Engineer: The target is a WXG100 family type VII secretion target from Aneurinibacillus.

Target sequence: MALKDSSIYREAAKKISQEADALQELLFSVKNIGEDHGQWDTGRSKKFRDQKVQLHSDITAKHHELKQYASELLRKAEQIDAENAAREKV

Starting minibinder sequence: MSKAEKAFKKIRKKGGGPLDEALFELLQGIIKIAKEVKSPKKSAKILREGKEDFMEFLEEIAENAEKKSPEEWIELAEKIAKKYAKYLEED

A model of the two together, with the target as the first chain:
Amino acid sequence: MALKDSSIYREAAKKISQEADALQELLFSVKNIGEDHGQWDTGRSKKFRDQKVQLHSDITAKHHELKQYASELLRKAEQIDAENAAREKV
Amino acid sequence: MSKAEKAFKKIRKKGGGPLDEALFELLQGIIKIAKEVKSPKKSAKILREGKEDFMEFLEEIAENAEKKSPEEWIELAEKIAKKYAKYLEED
């Protein structure tokens, strides 16, 4: 009987998508941390390099997870709009 | 040139490496918490707030590198990242 509000889902999807897009700036920062030390550091950190690779991977995985979640929220909003339109036609 | 690129260039002029460790510690701490939280909505909030804190910290180091030892910068990074632990308790 009552129409449902899809705008909550669209607002959440937009916010999540914006935050996912902002993660690309963090990837830039991961790339830049430790670049251009002047002289090479004496390899004291193969462990540090491995940690950078893992951090980049973690951020990339989160970016994809958030984009997928935002898409699911948009699909939910579209379902609600279709249900509302169907109820109004009846 | 982005604000981040300008700040990294200043850090290079002021000493580089140990300051990079502080930046890494903050970012790694934030991402660790965001991974542990299962809610995508809460994870996104952590990452948005964490990006803002990271950018402020980056600018603070770029402007004020000489005011703290590298160990003090790392300790500050750990303290800032620790504030995100509250999101694990809310689960």
């Amino acid at each position: 009987m009552a129409l449902k509000d899809s705008s909550i889902y669209r607002e959440a999807a937009k916010k999540i998508s914006q935050e996912a897009d902002a993660l690309q700036e963090l990837l830039f920062s991961v790339k830049n941390i430790g670049e251009d030390h002047g002289q090479w550091d004496t390899g004291r950190s193969k462990k540090f390099r491995d940690q950078k690779v893992q951090l980049h991977s973690d951020i990339t995985a989160k970016h994809h997870e958030l984009k997928q979640y935002a898409s699911e929220l948009l699909r939910k909003a579209e379902q609600i709009d279709a249900e509302n339109a169907a109820r109004e036609k009846v | 040139m982005s604000k981040a690129e300008k700040a990294f260039k200043k850090i290079r002029k002021k000493g580089g490496g140990p300051l990079d460790e502080a930046l890494f510690e903050l970012l790694q701490g934030i991402i660790k918490i965001a991974k542990e939280v299962k809610s995508p909505k809460k994870s996104a909030k952590i990452l948005r707030e964490g990006k803002e804190d990271f950018m402020e910290f980056l600018e603070e180091i770029a402007e004020n590198a000489e005011k703290k030892s590298p160990e003090e910068w790392i300790e500050l990074a750990e303290k800032i990242a620790k504030k995100y632990a509250k999101y694990l308790e809310e689960d």

Analyst: All structures and effects here come from a computational model of the interface, and none is confirmed by experiment.

Engineer: What does R12→H do in the binder's first helix?

Analyst: It is predicted to destabilize the complex. Arginine hydrogen-bonds to the backbone of target N32 and E35 and rests against E35. Histidine only grazes target N32 and H37, probably because it lacks the reach. The starting design remains the incumbent, the best so far.

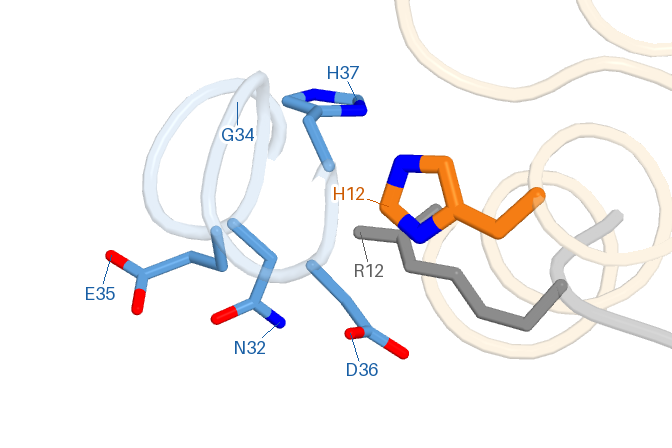
R12→H near target N32, E35 and H37, with the old side chain gray, the new one orange and target residues blue. Here and below, any dashes link polar atoms that lie close in one sampled model; only those that persist from model to model count as bonds in the text.

Engineer: And P40→K, in helix 3?

Analyst: The prediction is essentially unchanged, so proline stays. Both side chains lie against target Y69, which suggests that lysine's hydrocarbon stem can stand in for the proline ring.

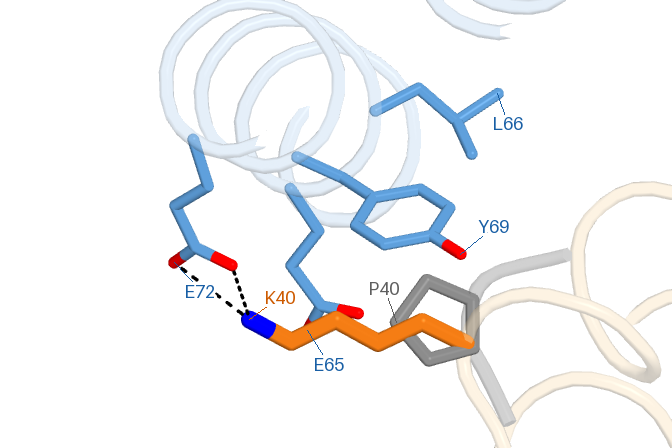
P40→K beside target L66 and Y69.

Engineer: What about S43→W, a turn further along?

Analyst: That is computed to be strongly unfavorable. Serine hydrogen-bonds to target K62, while the tryptophan variant has no reliable placement on the target. A bulky ring may not fit where the small hydroxyl sits.

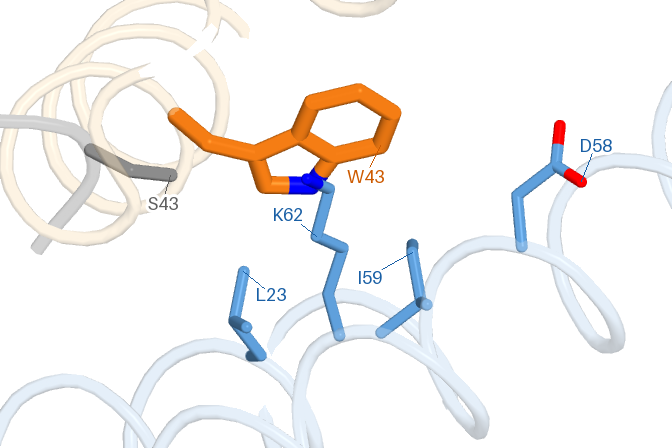
S43→W with target L23, D58, I59 and K62.

Engineer: How does L23→E in helix 2 fare?

Analyst: It is predicted to bind worse. Leucine nestles against target I33, which glutamate hardly reaches, and target L26 trades contact with binder K51 for binder F54. The likely cost is putting a charge beside a hydrophobic side chain.

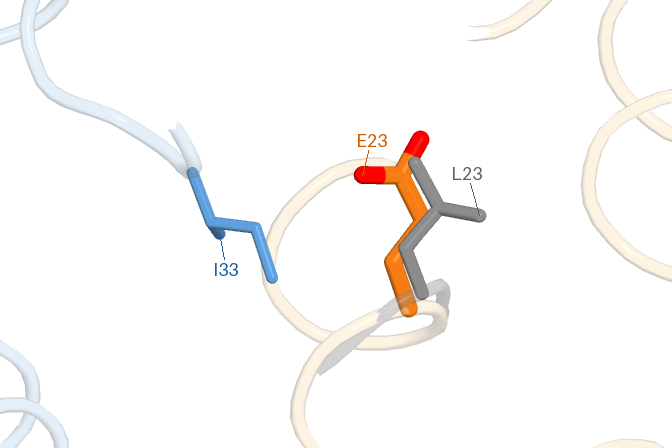
L23→E next to target I33.

Engineer: What comes of E5→W + R12→N + D20→F?

Analyst: Together they are predicted to destabilize the complex greatly. In the incumbent, E5 leans on target F28, while R12 and D20 hydrogen-bond to the target backbone at N32, G34 and E35. The variant's binding arrangement is uncertain. Losing those bonds could explain the drop, but no single substitution can be blamed.

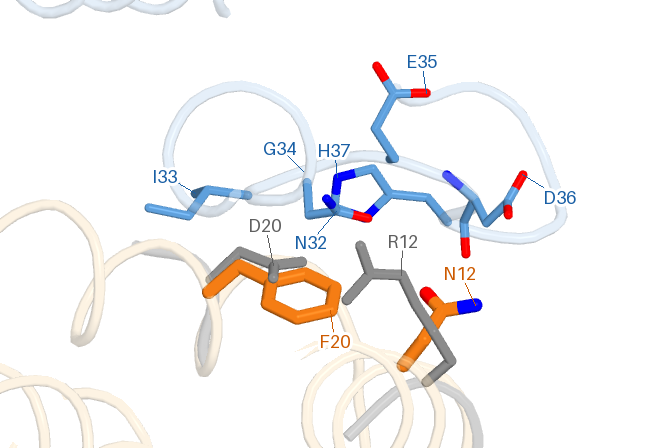
D20→F and R12→N laid onto the incumbent's pose, along target N32 to H37.

Engineer: And E5→N + D20→Q + P40→L?

Analyst: This variant is predicted to bind far worse. The original residues meet target F28, the I33–G34 loop and Y69, respectively. Their replacements cannot be located with confidence, so the contacts do not reveal the cause.

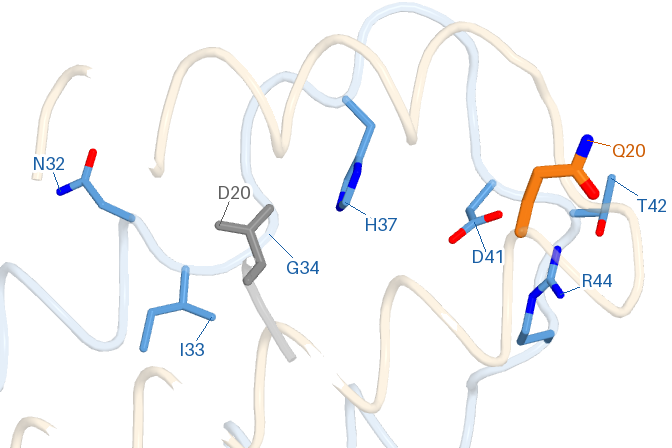
D20→Q overlaid on the incumbent's pose, near target I33, G34 and H37.

Engineer: What happens with K51→I in helix 3?

Analyst: It is computed to be unfavorable. Lysine lays its stem along target A22, E25 and L26 and forms a salt bridge with E25. Isoleucine is shorter and uncharged, so it plausibly gives up both reach and charge pairing, although its modelled position is too uncertain to tell.

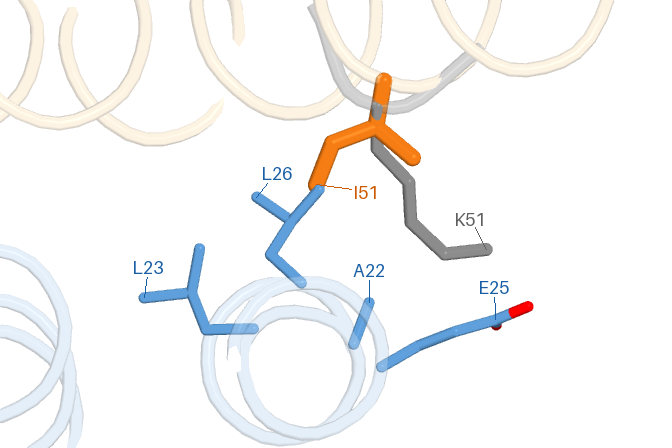
K51→I placed on the incumbent's pose, facing target A22, E25 and L26.

Engineer: How about I31→R in helix 2?

Analyst: Predicted binding is much worse, and the starting design is still the incumbent. Isoleucine sits against target L55 and I59. No dependable pose emerges with arginine, whose long, charged side chain presumably suits this hydrophobic patch poorly.

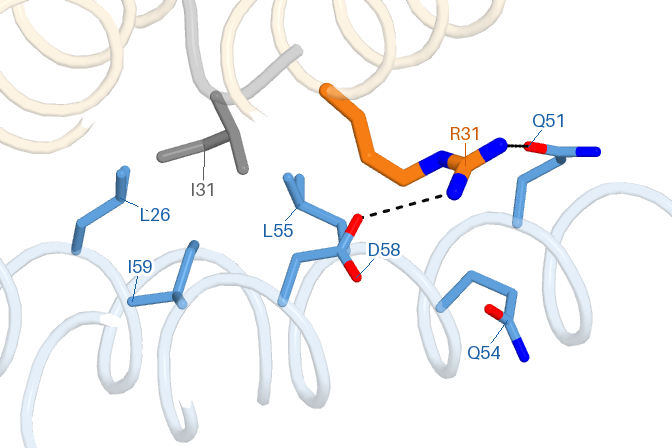
I31→R with target L55, D58 and I59.

Engineer: What does K41→E do in helix 3?

Analyst: It is predicted to stabilize the complex, and this variant becomes the incumbent. Lysine only skims target I16 and Y69, whereas glutamate rests on Y69 and hydrogen-bonds to it. A carboxylate is a good acceptor for a tyrosine hydroxyl. That apparently outweighs binder R12 losing its backbone bonds and binder R48 coming near the similarly charged target K15.

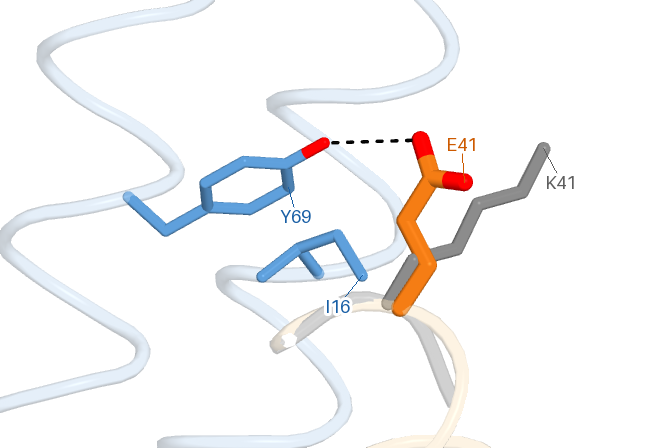
K41→E beside target I16 and Y69.

Engineer: On that background, what about F8→L + D20→A + A62→D?

Analyst: The set is computed to be highly unfavorable. Binder F8 covers target S29, N32 and I33, binder D20 bonds to the backbone of target G34, and binder A62 has no lasting target contact. The variant gives no trustworthy pose, so a weakened hold around target I33 is only a possible explanation.

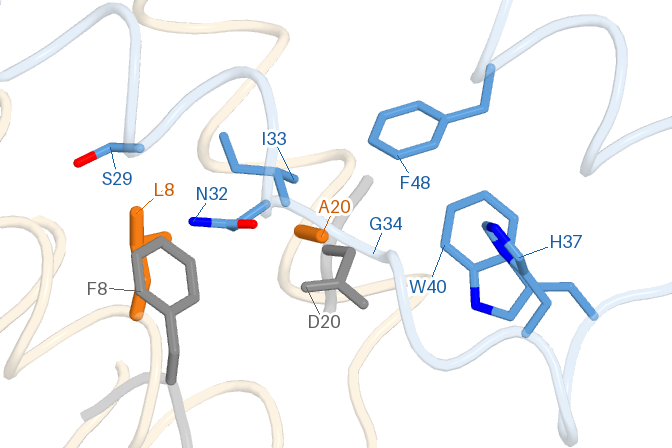
D20→A and F8→L around target S29, N32, I33 and G34.

Engineer: And E21→S + L23→F + K45→Y?

Analyst: A large destabilization is predicted. In the incumbent, E21 lies against target W40 and pairs with target R44, L23 meets target I33, and K45 just brushes target E19. Serine cannot keep that salt bridge, and the rings might crowd their neighbors, but the new geometry is unresolved.

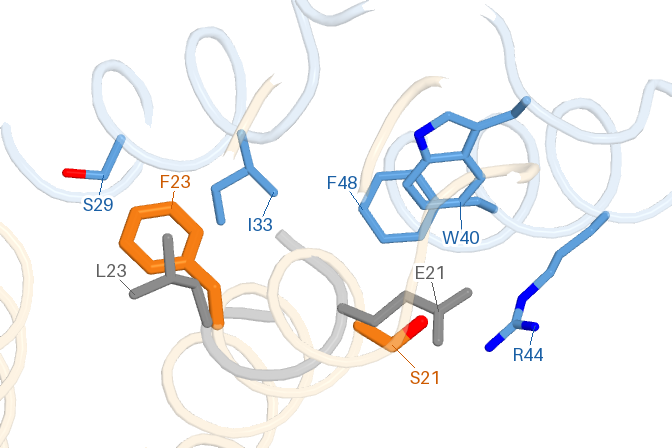
L23→F and E21→S superimposed on the incumbent's pose, with target I33, W40 and R44.

Engineer: What is the effect of L27→M + I31→E, both in helix 2?

Analyst: The pair is predicted to bind much worse. The original side chains cover the hydrophobic target residues L26, L55 and I59, and the variant cannot be reliably positioned. As with arginine earlier, a charge at binder position 31 is suspect, though methionine may contribute.

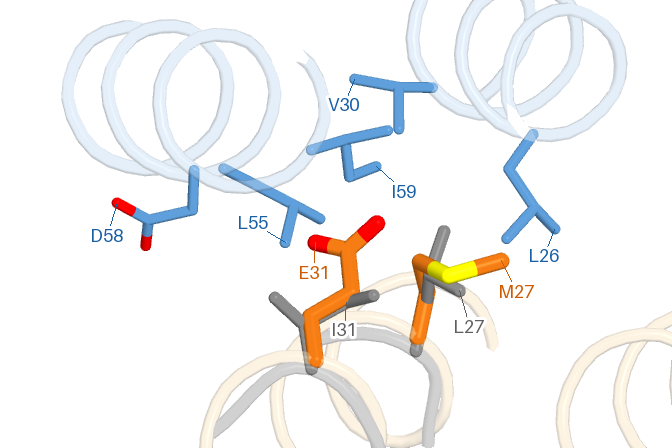
I31→E and L27→M laid onto the incumbent's pose, opposite target L26, L55 and I59.

Engineer: How does D20→E + K51→D compare?

Analyst: It is computed to be unfavorable. Binder E20 keeps the hydrogen bond to the backbone of target G34 but loses aspartate's snug fit against the loop. Binder D51 replaces a salt bridge to target E25 with two neighboring negative charges. Repulsion is a reasonable explanation, though neither substitution appears alone.

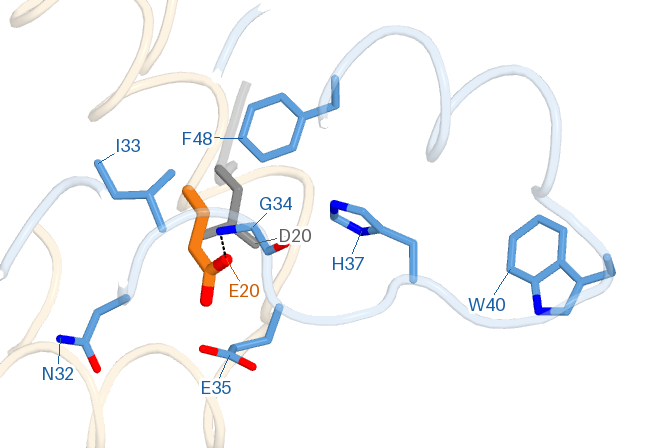
D20→E near target I33, G34 and F48.

Engineer: What about D20→E + E41→K + F54→Y?

Analyst: The computed effect is about neutral, so the incumbent stays. Binder E20 again bonds to target G34, while K41 gives up the hydrogen bond to target Y69. Binder Y54 keeps phenylalanine's contact with target S29, adds a hydrogen bond to it and reaches target L26. Gains and losses may cancel.

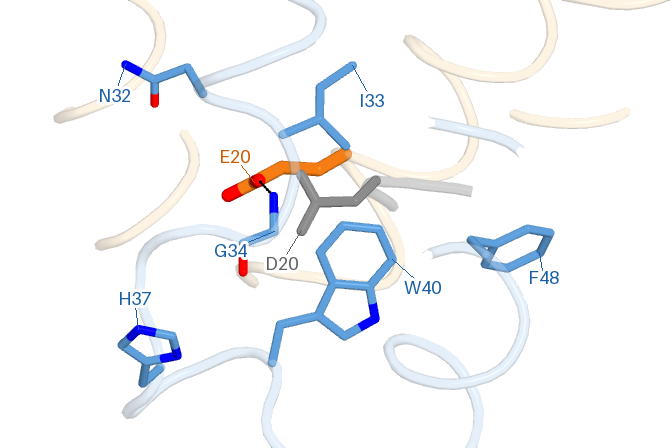
D20→E with target N32, I33, G34 and H37.

Engineer: And D20→I + E21→T?

Analyst: These are predicted to destabilize the complex severely. Binder I20 still touches target I33, but its side chain cannot hydrogen-bond to target G34. Binder T21 scarcely reaches target W40 and R44, and the salt bridge is gone. The acidic pair seems to supply polar anchoring that these replacements cannot.

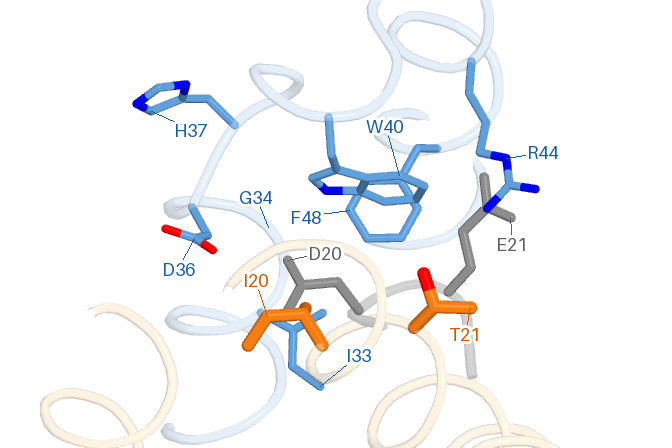
D20→I and E21→T near target I33, G34, W40 and R44.

Engineer: What does M55→F do in helix 3?

Analyst: Predicted binding hardly moves, and methionine is kept. In the incumbent it only grazes target S29, while phenylalanine settles against target E25 and L26. Binder K51 loses its packing against E25, however, so the ring may simply exchange one contact for another.

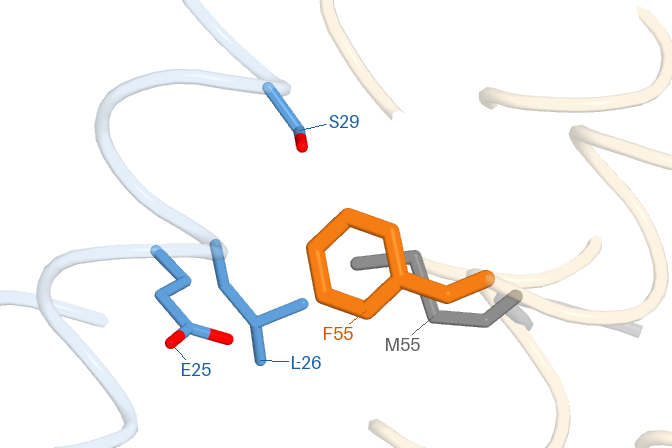
M55→F beside target E25, L26 and S29.

Engineer: And F24→L + M55→F?

Analyst: This variant is predicted to bind better and becomes the incumbent. In helix 2, binder F24 spans target F48, Q51, K52 and L55. Leucine keeps F48 and K52, while binder Q28 picks up Q51 and L55 and binder E21 gains F48. Binder F55 meets target E25 and S29. Since M55→F alone is neutral, the leucine probably matters, by itself or with F55, perhaps because its smaller size lets neighbors approach the target.

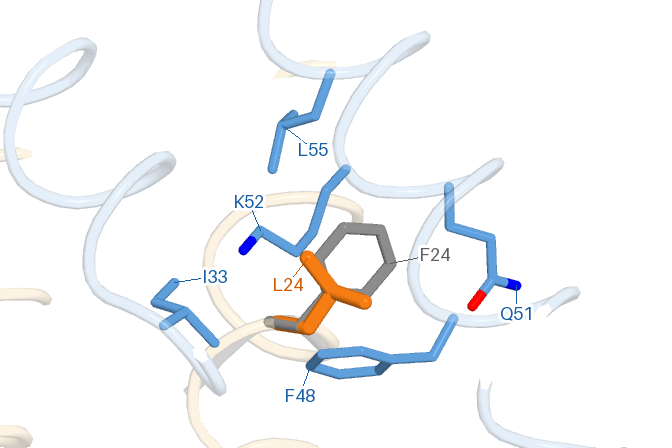
F24→L among target F48, Q51, K52 and L55.

Engineer: How does A65→P in helix 3 fare?

Analyst: It makes no appreciable difference to the prediction, and alanine stays. Neither residue keeps contact with the target, which may be why even a helix-disrupting proline has so little effect.

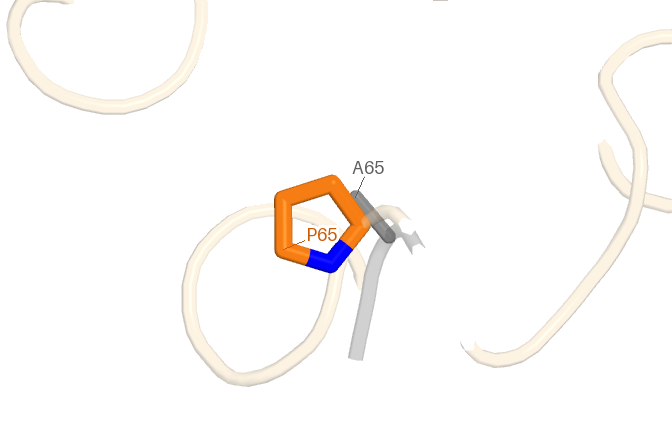
A65→P, with no target residue close enough to be drawn.

Engineer: What about E36→K + E41→D + F55→N?

Analyst: The combination is computed to be favorable and becomes the incumbent. Binder D41 preserves glutamate's packing and hydrogen bond with target Y69. Binder position 36, in helix 2, has no persistent target contact before or after, and N55 drops the ring's contacts with target E25 and S29. Binder R12 regains a backbone bond to target N32, while binder R48 again nears target K15. These contacts do not clearly explain the gain, and no substitution can take sole credit.

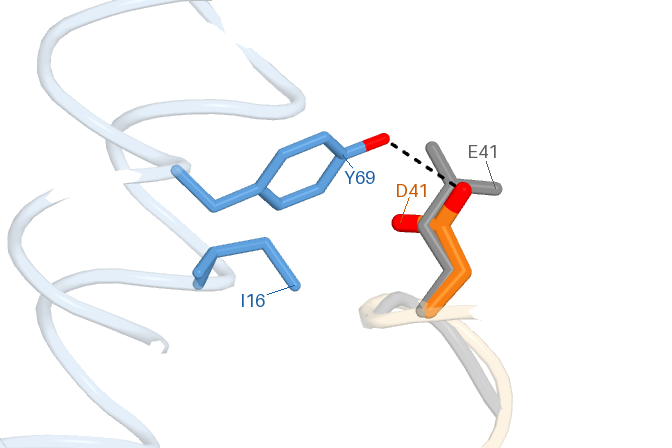
E41→D beside target I16 and Y69.

Engineer: Which design is best overall?

Analyst: This incumbent, which is predicted to bind far better than the starting design and differs from it by F24→L + E36→K + K41→D + M55→N.

Final sequence: MSKAEKAFKKIRKKGGGPLDEALLELLQGIIKIAKKVKSPDKSAKILREGKEDFNEFLEEIAENAEKKSPEEWIELAEKIAKKYAKYLEED

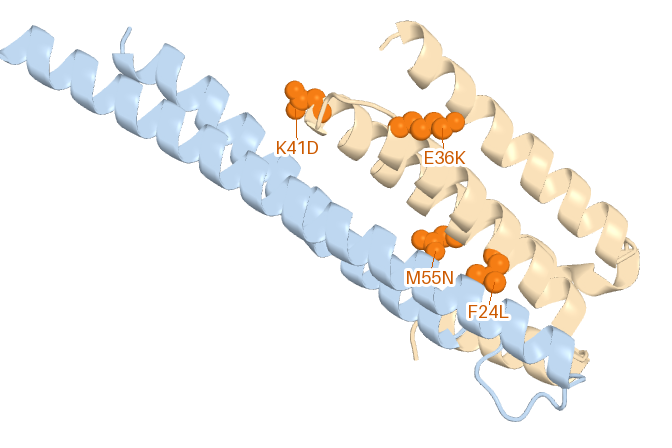
The final complex, with the target pale blue, the binder pale orange and side chains that differ from the start as orange spheres.

Engineer: What does this target want from a binder?

Analyst: The predictions favor a hydrophobic center with polar anchors around it. On helix 2, that means nonpolar L23 against target I33 and I31 against target L55 and I59, with leucine apparently preferable to phenylalanine at 24. Binder F8 and F54 also cover target S29 and I33, though neither is varied alone.

Around that center, they favor arginine at binder position 12 to reach target N32 and the adjoining loop, an acid at 41 for target Y69, a small polar serine at 43 for target K62, and lysine at 51 for target E25. Acids at 20 and 21, facing the target's G34 backbone and R44, also look valuable, although that evidence comes from combined substitutions. Binder positions 40, 55 and 65 appear more tolerant.

The predictions argue against charge at binder positions 23 and 31, bulk at 43, a shorter side chain at 12, removing the positive charge at 51, and stripping the acidic pair at 20 and 21.